The target was the large ribosomal subunit protein uL5 from Dictyoglomus turgidum.

Target sequence: MEVLREKYIKEVVPAMMRKFGYKNPMAVPKIEKIVVNIGVSEAVQNPGAIEAAARDLAIITGQKPIVRKARKSIANFHLRKGMPIGLKVTLRGERMYAFLYKLINLALPRVRDFSGVSPNSFDGRGNYSLGLKEQLVFPEIEYDKIDRIRGMDITIVTTAKTDEEAKELLALLGMPFKK

Starting minibinder sequence: MKENYEEIFKDLDKEDLQTLFNFIYNKLKEKPELHRELKKQMRKKGFTKMSLEEKKKFLIEVLEKYEKQ

The predicted pose of the binder on its target:
């Protein structure tokens, strides 16, 4: 059992019940999934960039990403419908908790000039988004083995009904929100 | 010739719009002043709280500024 899954069951659920007054442990919000997206804009000029980015994301998440393709053409960017321009991976269960642990405890502390994640990046429905500028913040990624530095967008989807509940859930799991 | 971004974005769902946004966001790094302005406006306007249609409108404004540069 992953460390954060155990922490959720043993520590987070009771603390959430005390704070919000849930009558049933099953009513306590949980993390449903984590979605990681990488945009690969250079794929228009260098098709191999998709494969390189996919290798990095697979190493970070332990799961093969899905290639996302352009649904529309945009002439000003030389973008044609059907071009592979992004990658997505959806993490659930044990892999989700393993990734969340890495993000909070290993990756975020390595962010340049890190002072916490924004408490305002909730969508109004209990879901949280954050961006990383460099895949290098993950310890599995070696500088001399990447083709280029890429960022990613990480979305944490919860069952919480409000941003307040979602923020407390993530804070109890260790998310380092700015004050 | 100017593209009709409203027609291009008309039938995009949330995931397809996100895919396109990520591509554009990274492309704008080639124009650092526009990229800095994009990030500023995303933070100021609360991009994460925008509805799908609000995100489309925001992105159209960004693309129109890009074309003028």
């Amino acid at each position: 059992m992953e460390v954060l899954r155990e922490k959720y069951i043993k520590e987070v659920v009771p603390a959430m019940m005390r704070k919000f007054g849930y009558k049933n442990p099953m009513a306590v919000p949980k993390i449903e999934k984590i979605v990681v997206n990488i945009g690969v804009s250079e794929a228009v000029q260098n098709p191999g960039a998709i494969e390189a980015a996919a290798r990095d994301l697979a190493i970070i998440t332990g799961q093969k990403p899905i290639v996302r393709k352009a649904r529309k053409s945009i002439a000003n960017f030389h973008l044609r419908k059907g071009m592979p321009i992004g990658l997505k991976v959806t993490l659930r269960g044990e892999r989700m908790y393993a990734f969340l642990y890495k993000l909070i405890n290993l990756a975020l502390p390595r962010v340049r000039d890190f002072s916490g994640v924004s408490p305002n990046s909730f969508d109004g429905r209990g879901n949280y988004s954050l961006g990383l500028k460099e895949q290098l913040v993950f310890p599995e990624i070696e500088y001399d083995k990447i083709d280029r530095i890429r960022g990613m967008d990480i979305t944490i989807v919860t069952t919480a009904k409000t941003d307040e509940e979602a923020k407390e859930l993530l804070a109890l799991l260790g998310m380092p929100f700015k004050k | 010739m100017k593209e009709n971004y409203e027609e291009i974005f008309k039938d995009l769902d949330k995931e397809d719009l996100q895919t396109l946004f990520n591509f554009i966001y990274n492309k704008l790094k080639e124009k650092p002043e526009l990229h800095r302005e994009l990030k500023k406006q995303m933070r100021k306007k609360g991009f994460t709280k925008m509805s799908l249609e609000e995100k489309k409108k925001f992105l159209i404004e960004v693309l129109e500024k890009y074309e003028k540069q």

All structures and binding outcomes described here were computed, and none was measured experimentally.

## Design 1: L12K, E15Q, I24V

The swaps L12K, E15Q and I24V made the starting design, the first baseline, less likely to bind, by the model. In the binder, loop residue Leu12 had rested against target Lys72, while on helix 2 Glu15 had formed salt bridges with target Arg68 and Lys88, and Ile24 had touched target Phe77. The variant could not be placed reliably, but adding a positive charge and removing a negative one probably suited this basic patch poorly.

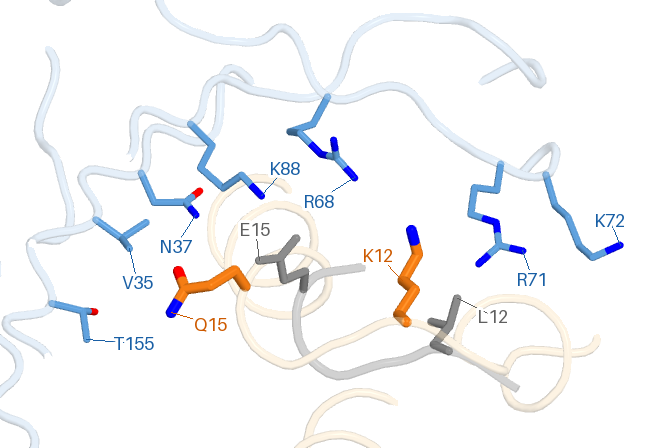
Swaps E15Q and L12K near target Arg68, Lys72 and Lys88, with old side chains gray, new ones orange and target residues blue. These views use one predicted model apiece and draw its polar contacts as dashes; the discussion ignores those that don't recur across predictions.

## Design 2: N26L, L63E

Together, N26L and L63E were computed to be strongly unfavorable. Binder Asn26, on helix 2, had hydrogen-bonded to the backbone of target Gly39, and binder Leu63, on helix 4, had lain against target Phe77. No dependable complex emerged. A leucine side chain cannot hydrogen-bond, and glutamate is a poor partner for a hydrophobic ring, so either swap could have been responsible.

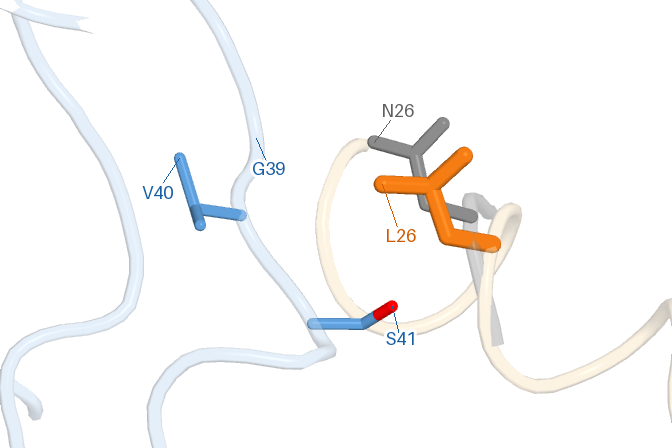
Swap N26L beside target Gly39, Val40 and Ser41.

## Design 3: N26S

With N26S alone, the binder was more likely to bind, by the model. Binder Ser26 kept the hydrogen bond to the backbone of target Gly39, added bonds to the backbone and side chain of target Ser41, and fitted closely against both residues. The shorter side chain appeared to bring its hydroxyl within reach of these groups without crowding them. This design became the baseline.

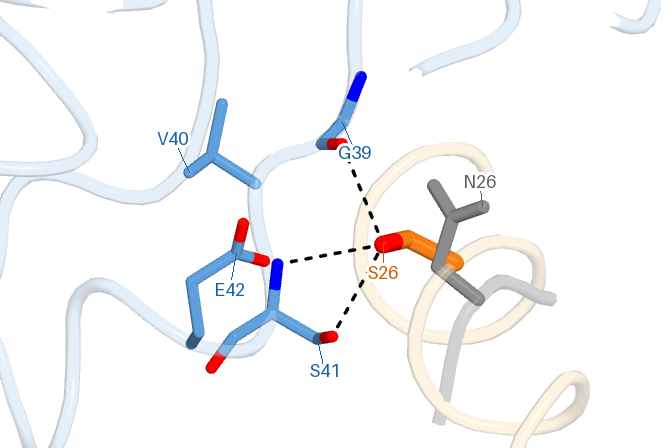
Swap N26S with target Gly39, Val40, Ser41 and Glu42.

## Design 4: K27E

The charge reversal K27E, on helix 2, was computed to be unfavorable and was not retained. Binder Lys27 had leaned on target Ser41 and Phe77; Glu27 still met Phe77 but engaged Ser41 through a backbone hydrogen bond instead. Further away, binder Thr48 lost its contacts with target Ser121 and Phe122. These losses may have outweighed new contacts, such as that of binder Phe23 with target Val40.

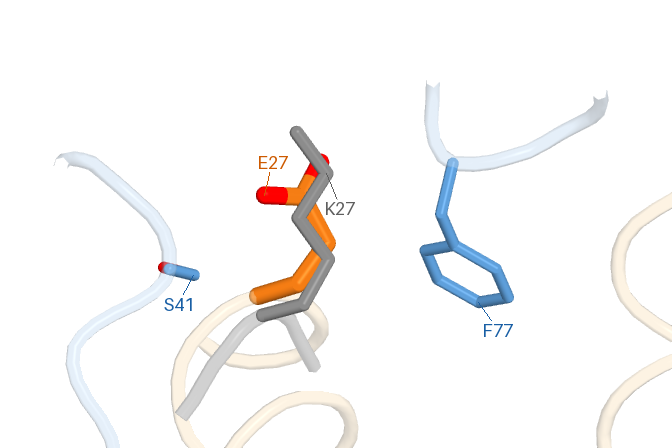
Swap K27E beside target Ser41 and Phe77.

## Design 5: D11Y, L20V

Combining D11Y and L20V left the binder far less likely to bind, by the model. Binder loop residue Asp11 had formed a salt bridge with target Lys72, and Leu20 on helix 2 had covered target Ile74. Tyrosine lacks the charge and valine has a shorter reach, so both contacts plausibly suffered, although the predicted arrangement was too uncertain to show this.

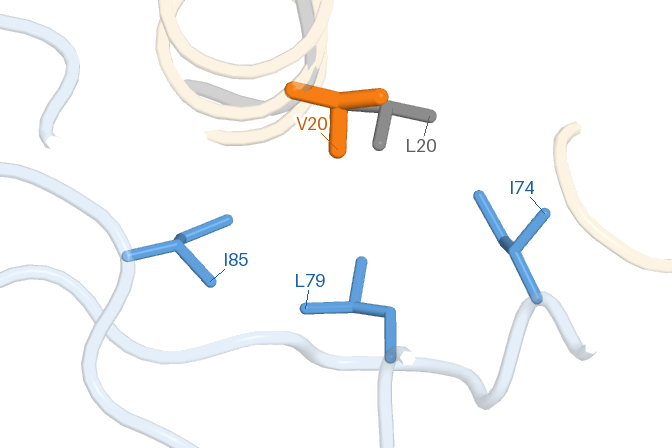
Swap L20V near target Ile74, Leu79 and Ile85.

## Design 6: E15R, F23Y

The helix 2 pair E15R and F23Y was computed to be highly unfavorable, and it yielded no trustworthy structure. Binder Phe23 had occupied a largely hydrophobic site formed by target Ser41, Val44, Phe77, Leu79 and Ile85, where an added hydroxyl might be costly to bury. Binder Arg15 would presumably repel target Arg68 and Lys88, the glutamate's former partners. The two effects could not be separated.

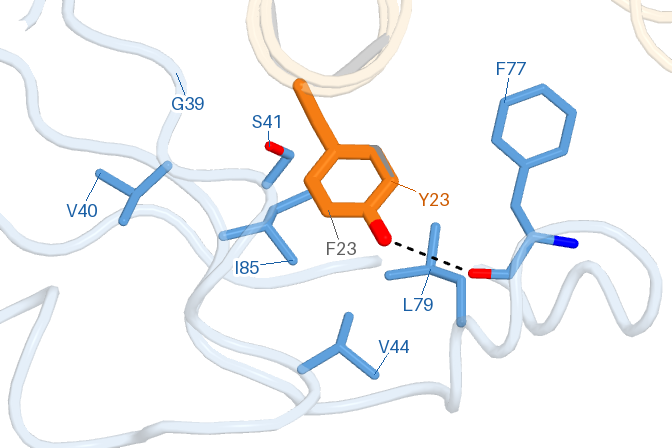
Swap F23Y among target Ser41, Val44, Phe77, Leu79 and Ile85.

## Design 7: E3F, I8D, I24V

A design carrying E3F, I8D and I24V was about as likely to bind as the baseline, by the model, and was set aside. In the binder's opening loop, Phe3 gave up the contacts of Glu3 with target Ile74 and Ala75. On helix 1, Asp8 replaced packing against target Lys72 with a backbone hydrogen bond, while binder Val24 still reached target Phe77. New packing by binder Phe9 and Leu63 may have compensated.

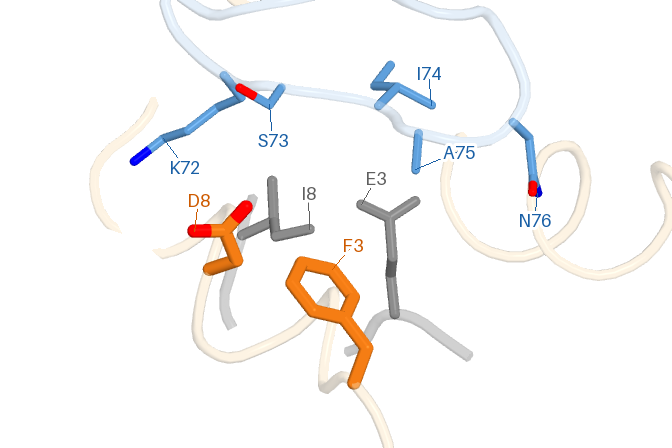
Swaps E3F and I8D along the target loop from Lys72 to Asn76.

## Design 8: F47Y, L63M

The swaps F47Y and L63M were computed to be favorable, and both entered the baseline. Binder Met63 reached target Ile74 as well as Phe77, whereas leucine had met only Phe77. Binder loop position 47 made no persistent contact with either side chain. Elsewhere, binder Tyr5 gained target Ile74, and binder Phe23 exchanged target Phe77 for Val40. Flexible, nonpolar methionine may have fitted this surface better, but its contribution was not isolated.

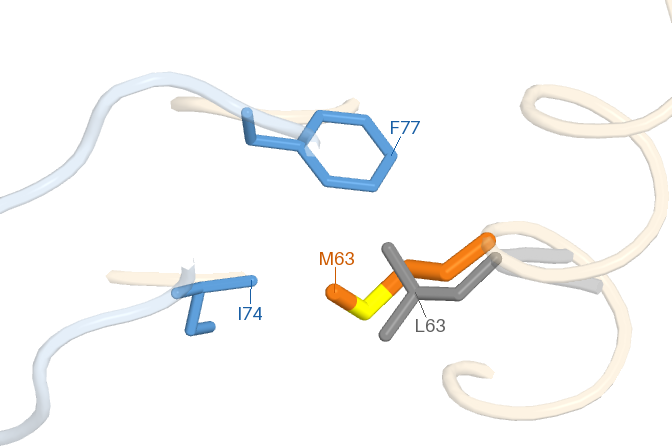
Swap L63M beside target Ile74 and Phe77.

## Design 9: E3F, I8N, R43A

Introducing E3F, I8N and R43A was computed to be roughly neutral, so the baseline stood. Binder Phe3 touched target Ile74 but lost the glutamate's hydrogen bonds to the backbone of target Ala75 and Asn76. Binder Asn8 made a backbone hydrogen bond to target Lys72 in place of packing, and position 43 on helix 3 had no lasting contact before or after. As in design 7, binder positions 3 and 8 seemed tolerant.

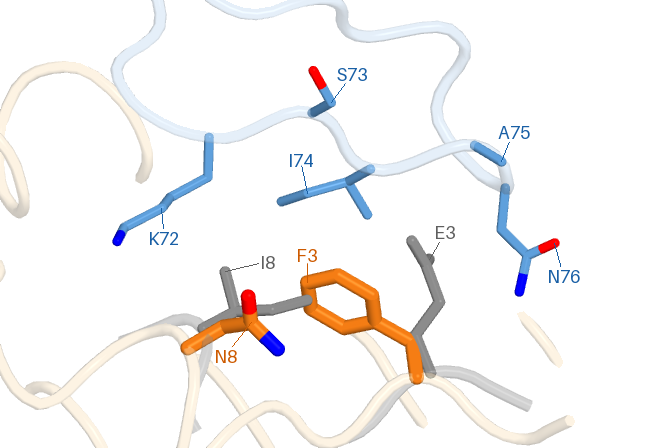
Swaps E3F and I8N near target Lys72, Ile74, Ala75 and Asn76.

## Design 10: K29M

By the model, K29M left the likelihood of binding essentially unchanged, and it was not kept. Binder Lys29, on helix 2, had only grazed target Lys133 and Gly151, and methionine merely brushed Lys133. The position was probably too peripheral for its positive charge to matter much.

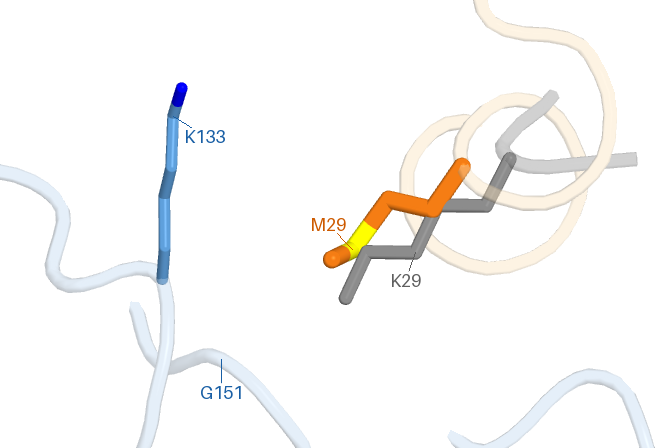
Swap K29M near target Lys133 and Gly151.

## Design 11: F9L, K27E, Y66H

The combination of F9L, K27E and Y66H was more likely to bind, by the model, and became the baseline. On helix 4, binder His66 preserved the tyrosine's contact with target Phe77 and added a hydrogen bond to target Asn76. Binder Glu27 again made a backbone hydrogen bond to target Ser41, while Leu9 on helix 1 lost a marginal contact with target Ile74. Binder Ile8 now reached that isoleucine, and binder Phe23 regained target Phe77.

Because K27E alone had been computed to be unfavorable, the gain may have come from the other swaps, or glutamate may have behaved differently in its new surroundings.

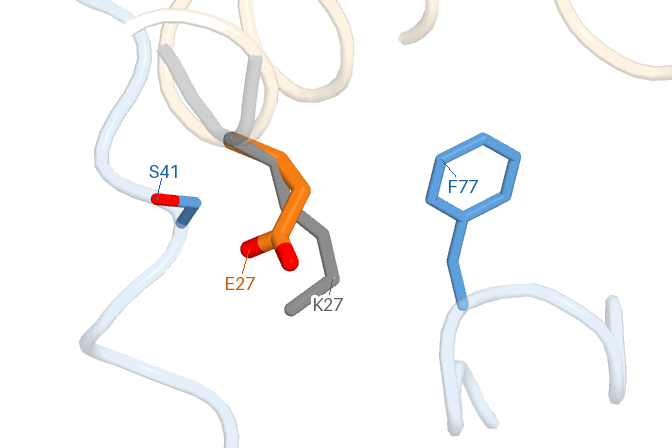
Swap K27E with target Ser41 and Phe77.

## Design 12: D11S, S26H, K39Q

Taken together, D11S, S26H and K39Q were computed to be very unfavorable. Binder His26 lay against target Gly39 and Gly151 but made none of serine's hydrogen bonds, suggesting that the ring was too bulky to adopt the same geometry. Binder Ser11 reduced the salt bridge with target Lys72 to a hydrogen bond, and binder Lys49 lost its pairing with target Asp163. Gln39, on helix 3, removed a positive charge near target Lys133, but any relief was evidently insufficient.

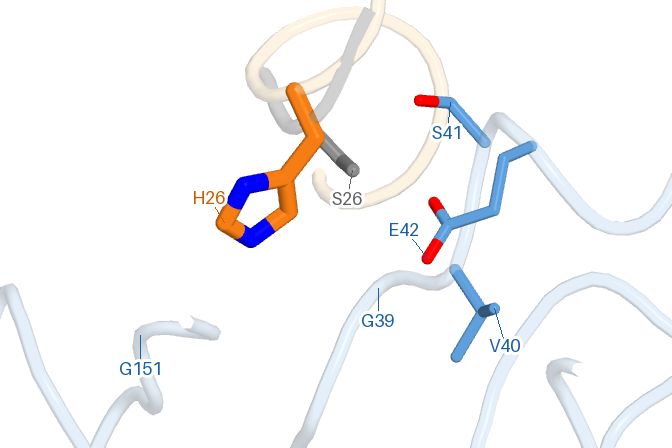
Swap S26H near target Gly39, Ser41 and Gly151.

## Design 13: N22Y, K49M, E67L

After N22Y, K49M and E67L, the binder was much less likely to bind, by the model. In the binder, loop residue Met49 touched target Asp123, Asn127 and Thr155 but lacked lysine's salt bridge to target Asp163 and hydrogen bond to the backbone of target Phe122. Tyr22 on helix 2 pressed against target Asn37 and Asp153, which asparagine had only skimmed, and Leu67 on helix 4 met target Phe77 in addition to Asn76. Binder Glu15 also lost its salt bridge to target Arg68. The added packing apparently could not replace the charge pairs.

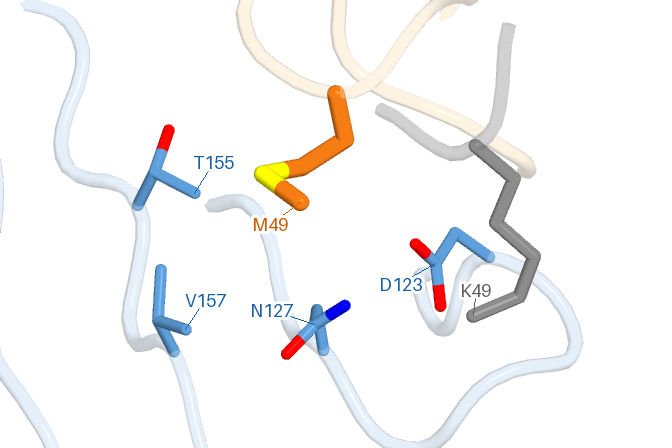
Swap K49M near target Asp123, Asn127 and Thr155, with the old binder superimposed on the new pose.

## Design 14: I24L, E67A

The pair I24L and E67A was computed to be unfavorable. Binder Leu24 still contacted target Phe77, but its neighbors Phe23 and Glu27 no longer did. Binder Ala67 scarcely reached target Asn76, against which glutamate had rested, and binder Met63 lost its backbone hydrogen bond to that residue. Altered branching at one position, truncation at the other, or both may have loosened the fit around this target loop.

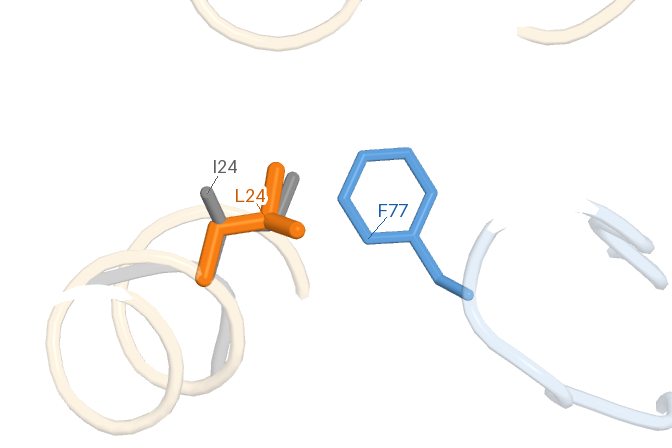
Swap I24L beside target Phe77.

## Design 15: K29Q

The single swap K29Q made binding neither clearly more nor less likely, by the model, and the baseline was retained. Binder Gln29 lost lysine's faint contacts with target Lys133 and Gly151, and binder Ser26 stopped packing against target Ser41. Like design 10, this pointed to a minor role for binder Lys29.

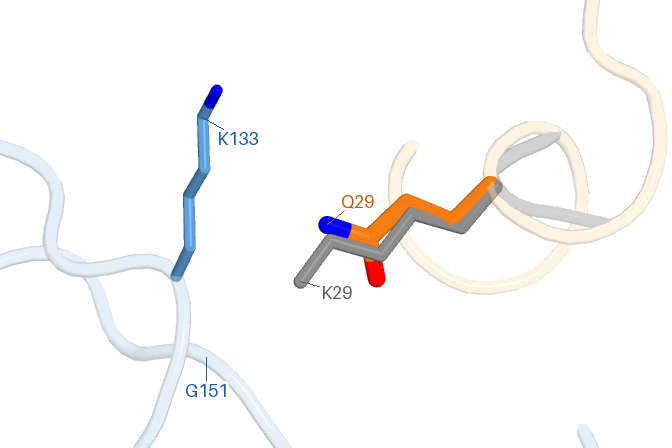
Swap K29Q near target Lys133 and Gly151.

## Design 16: E27R, H66Y

Pairing E27R with the reversion H66Y gave a design that was less likely to bind, by the model. Binder Tyr66 stayed against target Phe77 but lacked histidine's hydrogen bond to target Asn76. Binder Arg27 leaned on target Ser41 and bonded to the backbone of target Phe77 instead of packing against it. The salt bridge from binder Glu30 to target Arg148 also disappeared. The result was consistent with a useful role for binder His66, without establishing one.

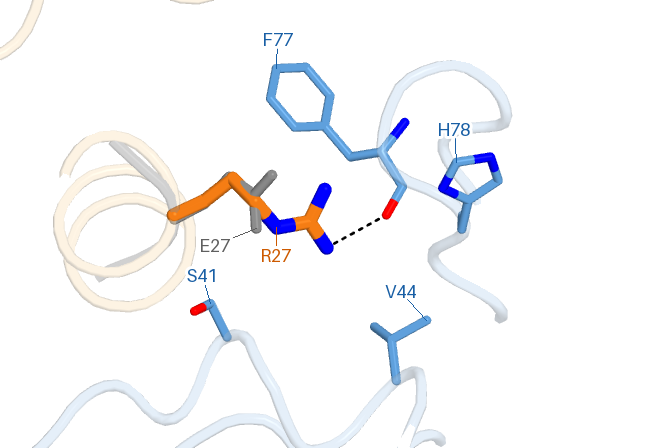
Swap E27R among target Ser41, Val44, Phe77 and His78.

## Design 17: S26N, K29D

The swaps S26N and K29D were computed to be unfavorable. Binder Asn26 maintained hydrogen bonds with target Ser41 but lost the one to the backbone of target Gly39, and binder Asp29 made no stable contact. Since other swaps at position 29 had been neutral and serine had outperformed asparagine in design 3, the reversion was the likelier cause.

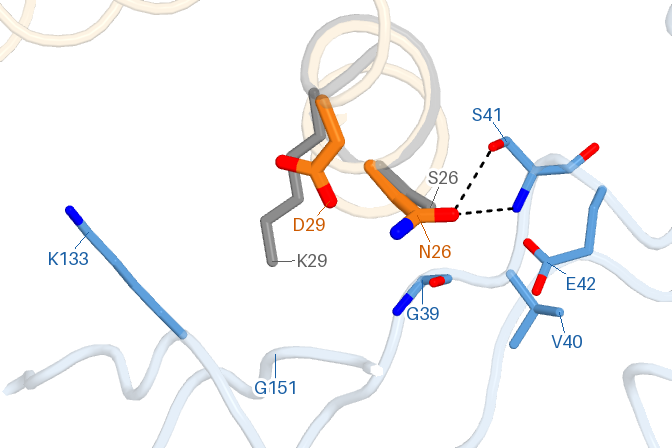
Swaps S26N and K29D near target Gly39, Ser41, Lys133 and Gly151.

## The final design and the target's preferences

Design 11 was the best overall. It carried F9L, N26S, K27E, F47Y, L63M and Y66H, had a confidently predicted interface, and was far more likely to bind than the starting design, by the model.

Final sequence: MKENYEEILKDLDKEDLQTLFNFIYSELKEKPELHRELKKQMRKKGYTKMSLEEKKKFLIEVMEKHEKQ

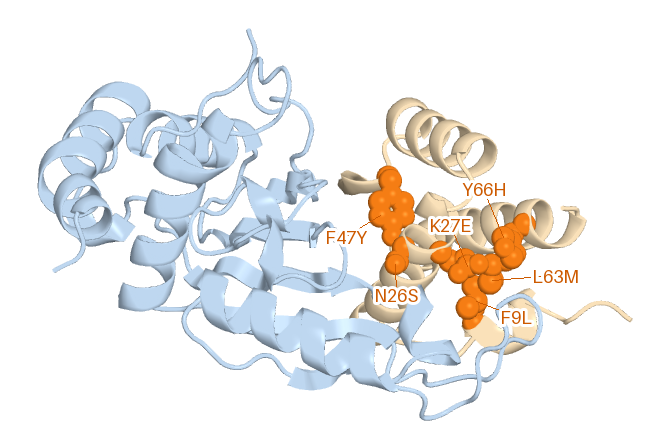
The final complex, with the target pale blue, the binder pale orange and side chains that differ from the start shown as orange spheres.

The predictions favored an interface carried by binder helix 2. At its center, Phe23 filled the site lined by target Val40, Val44, Phe77, Leu79 and Ile85, flanked by the nonpolar binder residues Leu20 and Ile24. The best-isolated preference was for small, hydrogen-bonding serine at binder position 26, against target Gly39 and Ser41. Acidic side chains at binder positions 11, 15 and 16 complemented target Arg68, Arg71, Lys72 and Lys88, while binder Lys49 paired with target Asp163. On helix 4, the favored designs set flexible Met63, the polar ring of His66 and the long side chain of Glu67 around target Asn76 and Phe77, although these positions were varied only in combination.

Binder positions 3, 8, 29 and 43 appeared permissive, and the best residue at position 27 remained unresolved. With the same caution about combined swaps, the predictions favored avoiding the loss or reversal of paired charges, a bulky residue at binder position 26, a hydroxyl on the ring at 23, a shorter side chain at 20 and an acid at 63.